The target is an N-acetyltransferase from Pseudidiomarina taiwanensis, or possibly one domain of it. The binding site spans a helical patch, several arginine-bearing strands and the neighbouring loops.

Target sequence: MRNNMTLQLRTASVDDLEPLLQLEQSCFDSDQLGRVNLRYLLQSPTAHVRLIEQLTHDQFSVVGYSIGLTRANSKIWRIYSLAVAAQARGQGIAARLIEDSLIRAKQLGCQTVSLEVMTTNTAALALYRRFGFEVTDLLAQYYENGEDGYRMRLTLREPN

Starting binder, a 124-residue nanobody: QVQLVESGGGLVQAGGSLRLSCAASRRDFAYWVMAWFRQAPGKEREFVAKISPSGGRTTYGDSVKGRFTISRDNAEYLVYLQMDSLKPEDTAVYYCAADPGPYGDADPEYYQYWGQGTQVTVSS

Every structure and outcome here is computed, and no binding has been measured. Numbering runs sequentially along each chain, without an antibody scheme.

The nanobody makes most of its contacts through CDR3. Each mutant is compared with the reference, the best design so far, which is initially the starting binder. Replacements carry forward only when a mutant becomes the reference.

Q: What happens with asparagine in place of the binder's Tyr113?

A: A predicted loss. This CDR3 tyrosine rests against target Tyr40 and hydrogen-bonds to it. Asparagine may be too small and polar for that ring, although the mutant cannot be placed reliably.

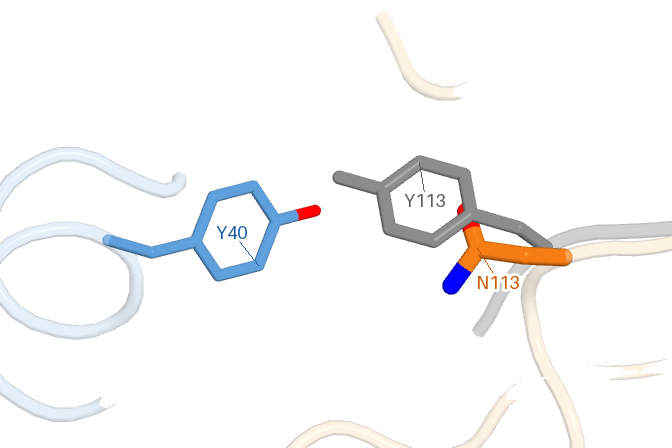
Asparagine (orange) in place of Tyr113 (gray), with target Tyr40 in blue. Each close-up shows one of several predicted models, with close polar atoms joined by dashes; some don't hold up in repeat predictions, and the text doesn't count them.

Q: What about glycine in place of Pro102 and tryptophan in place of Tyr103?

A: The predicted loss is large. In CDR3, Pro102 lies against target Tyr80, and Tyr103 against target Tyr142 and Tyr143. The new contacts are uncertain, so a looser backbone, a bulkier ring or both could be responsible.

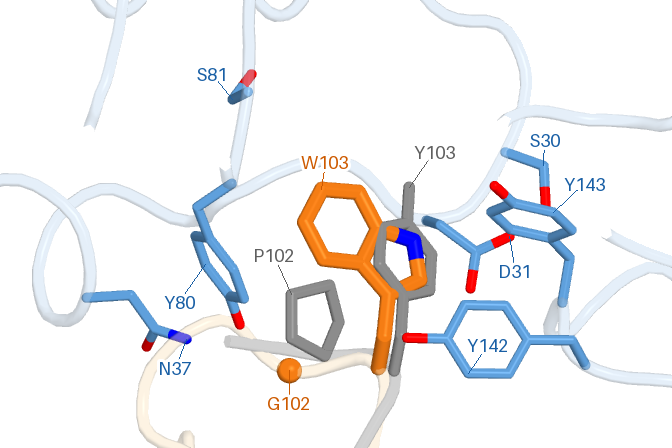
Glycine in place of Pro102 and tryptophan in place of Tyr103, with target Tyr80, Tyr142 and Tyr143.

Q: How does the binder fare with glutamate in place of Asp105 and tyrosine in place of Gln112?

A: It takes a predicted loss. Asp105 forms a salt bridge with target Arg151, while Gln112 hydrogen-bonds to target Thr46 and Arg71. Larger side chains might disturb these CDR3 contacts, but no dependable structure emerges to check.

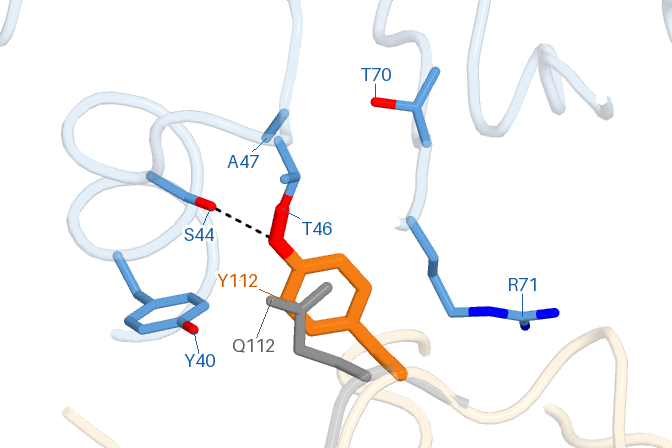
Tyrosine in place of Gln112, with target Thr46, Thr70 and Arg71.

Q: And serine in place of Asp105 with methionine in place of Gln112?

A: A large predicted loss, with the binder's position unresolved. Serine lacks the charge that pairs with target Arg151, and methionine lacks glutamine's hydrogen-bonding amide. This mutant cannot separate the two effects.

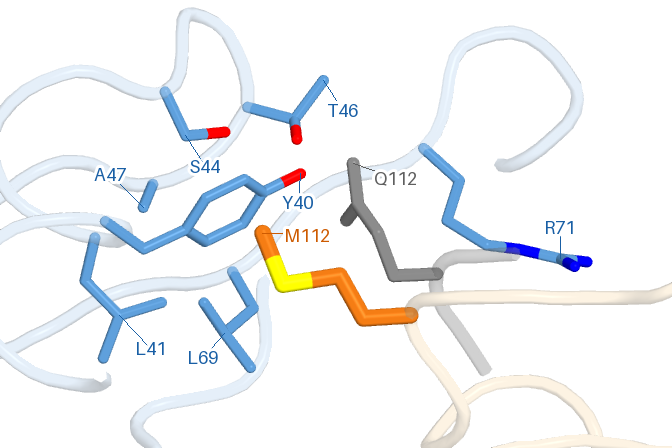
Methionine in place of Gln112, with target Thr46, Leu69 and Arg71.

Q: What follows from glutamine in place of Tyr110 and isoleucine in place of Tyr113?

A: The pair brings a predicted loss. Tyr110 in CDR3 nestles against target Ile76, Arg78 and Arg151 and hydrogen-bonds to target Ser114 and Arg153. The new arrangement is unclear, but removing either ring could cost packing.

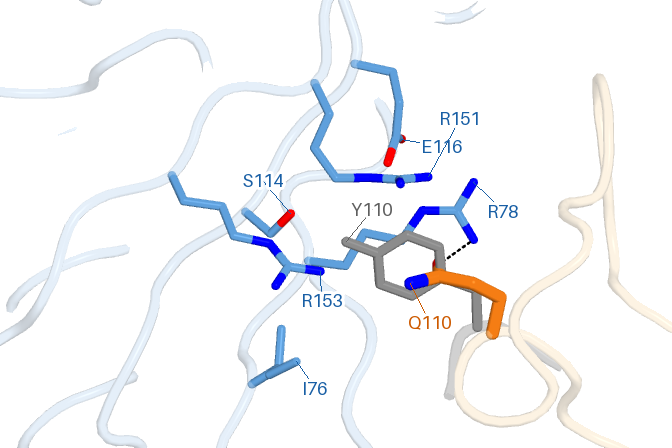
Glutamine in place of Tyr110, with target Ile76, Arg78 and Arg151.

Q: What about glycine in place of Tyr31 and aspartate in place of Gln112?

A: A predicted loss, without a trustworthy complex. Glycine removes the CDR1 ring that covers target Val36, and aspartate may be too short for glutamine's bonds to target Thr46 and Arg71.

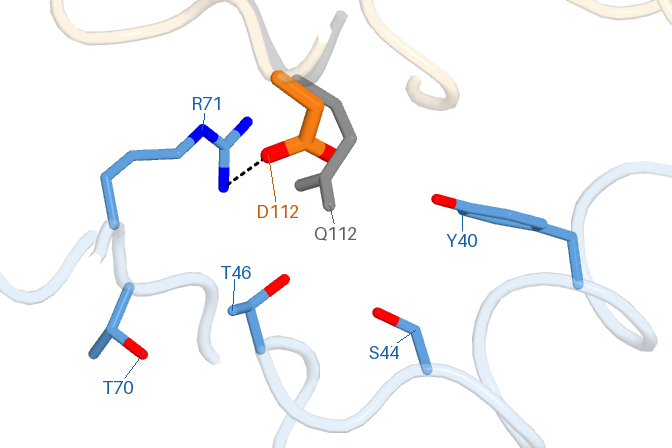
Aspartate in place of Gln112, with target Thr46 and Arg71.

Q: What does serine in place of Asp105 do alone?

A: It causes a large predicted loss, even with Gln112 intact. The new contacts are unknown, but the salt bridge to target Arg151 seems to outweigh any repulsion between Asp105 and nearby target Glu116.

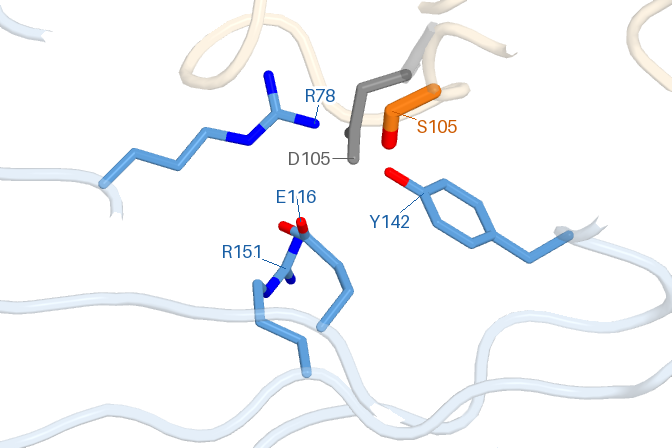
Serine in place of Asp105, with target Glu116 and Arg151.

Q: How about glutamine in place of Tyr111?

A: The result is a predicted loss. This CDR3 tyrosine only grazes target Arg71, and the mutant has no clear placement, so the contacts offer no explanation.

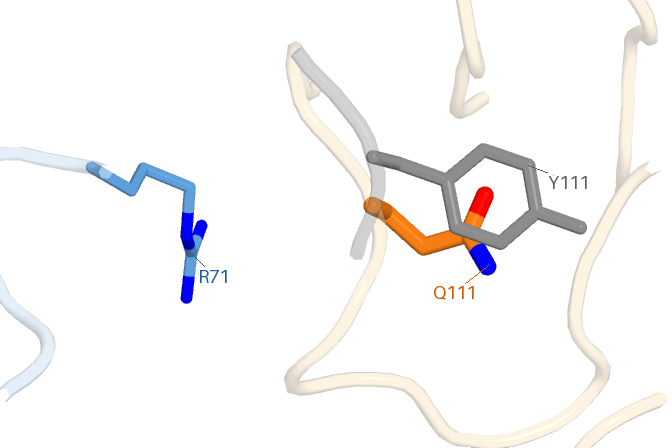
Glutamine in place of Tyr111, with target Arg71.

Q: What comes of serine in place of Tyr113?

A: A predicted loss, and the binding geometry is uncertain. As with asparagine, a small polar side chain probably offers too little surface to target Tyr40.

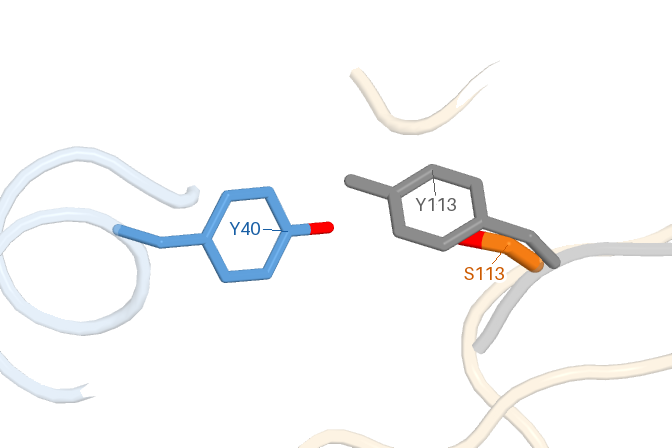
Serine in place of Tyr113, with target Tyr40.

Q: What if the binder has tyrosine in place of Arg57 and valine in place of Glu109?

A: Together they give a predicted loss. Arg57 in CDR2 hydrogen-bonds to the backbone of target Glu144, and Glu109 in CDR3 to target Ser74. Either bond may be missed, though the modelled complex is too doubtful to tell.

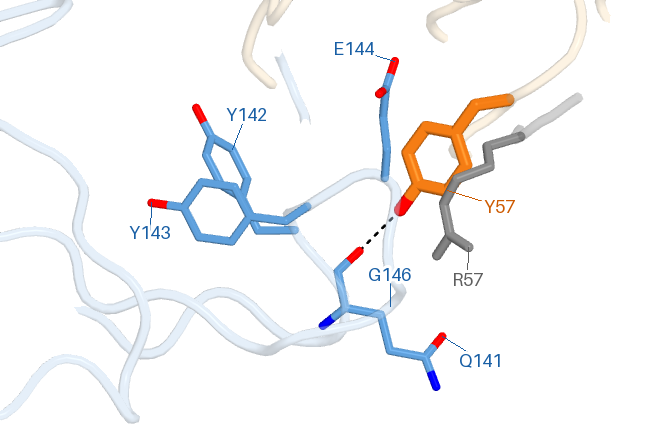
Tyrosine in place of Arg57, with target Gln141, Tyr143 and Glu144.

Q: How does arginine in place of Tyr110 fare?

A: It yields a predicted loss. The tyrosine sits among target Arg78, Arg151 and Arg153, where another positive charge would plausibly be repelled. Where the arginine ends up remains unsettled.

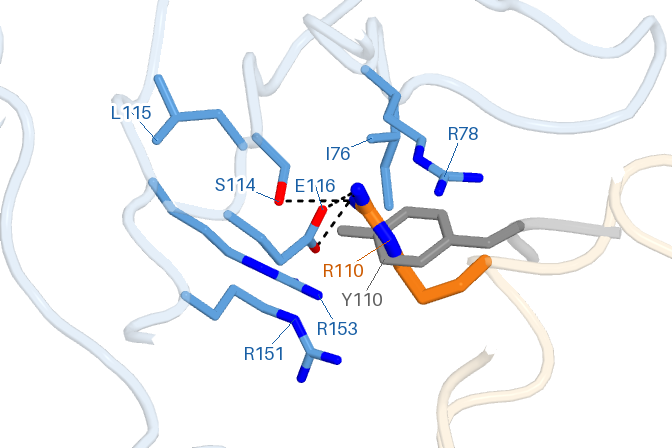
Arginine in place of Tyr110, with target Arg78, Arg151 and Arg153.

Q: And glycine in place of Arg26 with asparagine in place of Tyr113?

A: A predicted loss, with no reliable view of the interface. Arg26 in CDR1 merely brushes target Tyr40, and removing it does not rescue the replacement at 113, which already loses alone.

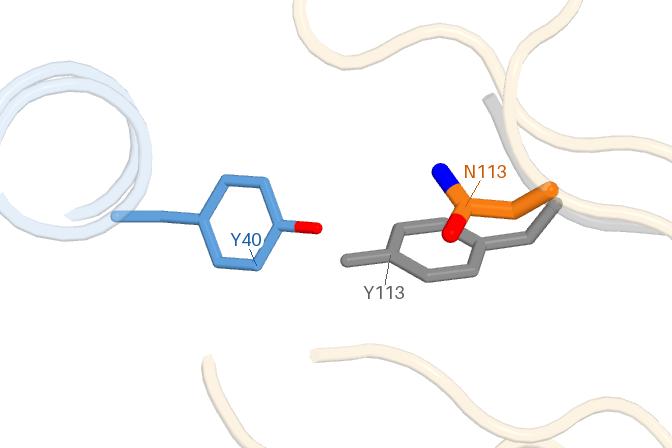
Asparagine in place of Tyr113, with target Tyr40.

Q: What about aspartate in place of Tyr103 and asparagine in place of Tyr110?

A: A large predicted loss follows. The binder gives up one ring against target Tyr142 and Tyr143 and another against the strands. Lost packing is a plausible cause, though the new contacts cannot be assigned.

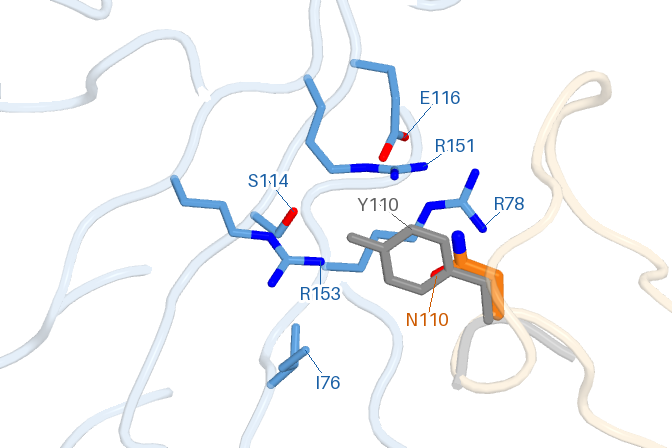
Asparagine in place of Tyr110, overlaid on the reference's pose, with target Ile76, Arg78 and Arg151.

Q: What happens with proline in place of Tyr103?

A: A large predicted gain, making this mutant the reference. Proline keeps the contact with target Tyr142 and trades target Tyr143 for Asp31. The backbone of binder Pro102 gains a hydrogen bond to target Tyr80, while binder Glu109 and Tyr110 reach target Ile76 and Glu116, respectively. Consecutive prolines may stiffen CDR3 in a shape that suits the site.

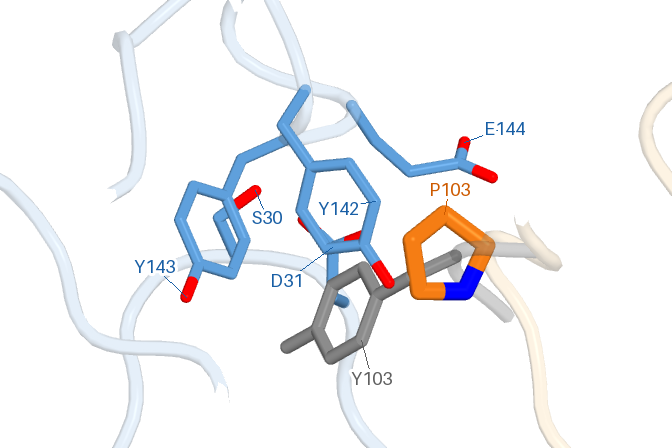
Proline in place of Tyr103, with target Asp31, Tyr142 and Tyr143.

Q: How about phenylalanine in place of Trp32 and leucine in place of Tyr113?

A: The pair earns a predicted gain and joins Pro103 in the reference. Phe32 in CDR1 lies against target Tyr40 as tryptophan does, while Leu113 loses the hydrogen bond and only skims that ring. Target Arg71 switches its salt bridge from binder Asp99 to Glu109, and packing lapses between binder Glu109 and target Ser74, and between binder Tyr110 and target Ile76. Tyrosine is thus dispensable at 113 in this setting, but neither replacement can take sole credit.

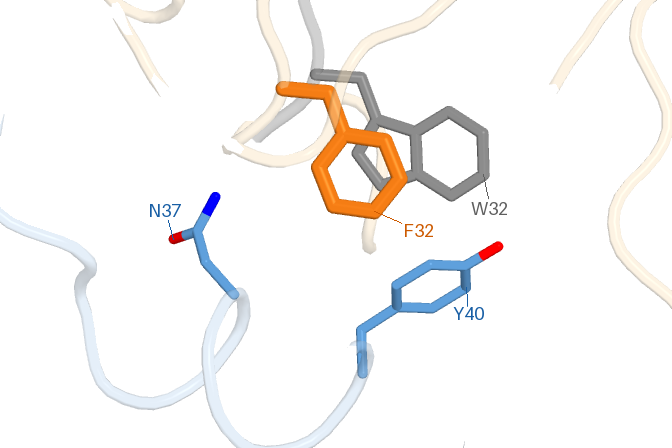
Phenylalanine in place of Trp32, with target Asn37 and Tyr40.

Q: What comes of alanine in place of Phe29 and threonine in place of Tyr111?

A: This is a predicted gain, and both enter the reference. Position 29 in CDR1 has no lasting target contact before or after. Thr111 makes a backbone hydrogen bond to target Arg71. Binder Tyr110 makes one to target Arg78 and regains target Ile76, and binder Asp28 meets target Tyr40. Meanwhile, binder Pro103 leaves target Asp31, and binder Asp107 and Glu109 lose their salt bridges to target Arg153 and Arg71. The loops may settle better, through either replacement or both.

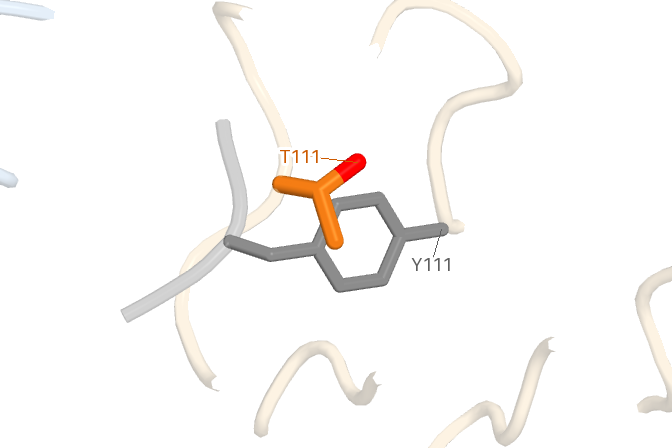
Threonine in place of Tyr111, with no target residue near enough to draw.

Q: What about asparagine in place of Asp107 and tryptophan in place of Tyr110?

A: The predicted loss is large, so the reference stands. Position 107 stays at the fringe of target Arg151 but loses its charge. Tryptophan fits against much the same neighbours as tyrosine, yet lacks the hydrogen bonds to target Arg78 and Arg153. Either the charge or the bonds could matter on this arginine-rich surface.

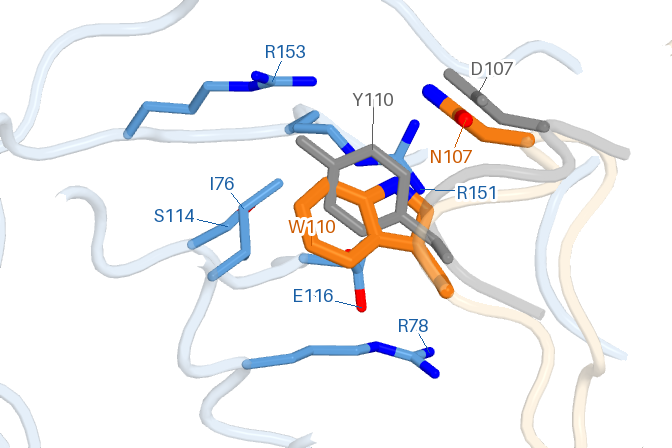
Asparagine in place of Asp107 and tryptophan in place of Tyr110, with target Arg78, Arg151 and Arg153.

The best design overall carries Ala29, Phe32, Pro103, Thr111 and Leu113, for a large predicted gain over the start.

Final sequence: QVQLVESGGGLVQAGGSLRLSCAASRRDAAYFVMAWFRQAPGKEREFVAKISPSGGRTTYGDSVKGRFTISRDNAEYLVYLQMDSLKPEDTAVYYCAADPGPPGDADPEYTQLWGQGTQVTVSS

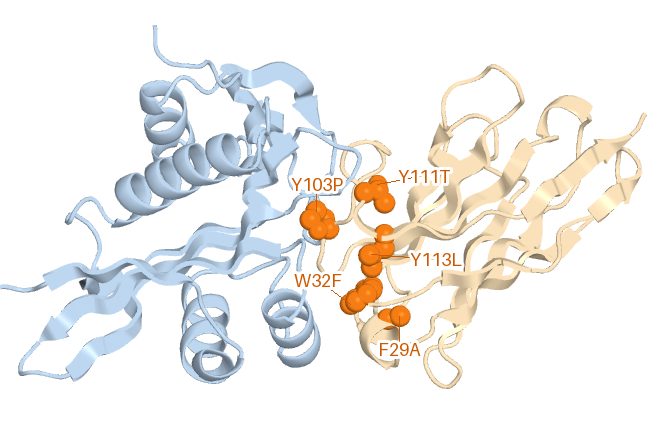
The final complex, with the target pale blue, the binder pale orange and the replaced side chains as orange spheres.

Against this target, the predictions favor an interface led by CDR3. Prolines at binder positions 102 and 103 meet target Tyr80, Tyr142 and Tyr143, and Pro103 is the only replacement shown to help alone. Position 105 favors aspartate opposite target Arg151, and position 110 favors tyrosine, which both packs and hydrogen-bonds along the strands. Binder Gln112 supplies an amide for target Thr46, although it is never varied alone.

On the helical patch, binder Tyr31, Phe32 and Pro100 provide rings to cover target Val36, Tyr40 and Leu41. The binder's Phe32 with Leu113, and Ala29 with Thr111, are supported only as pairs. The predictions argue against removing the charge at 105, putting a positive charge at 110, or using glutamine at 111 or a small polar side chain at 113.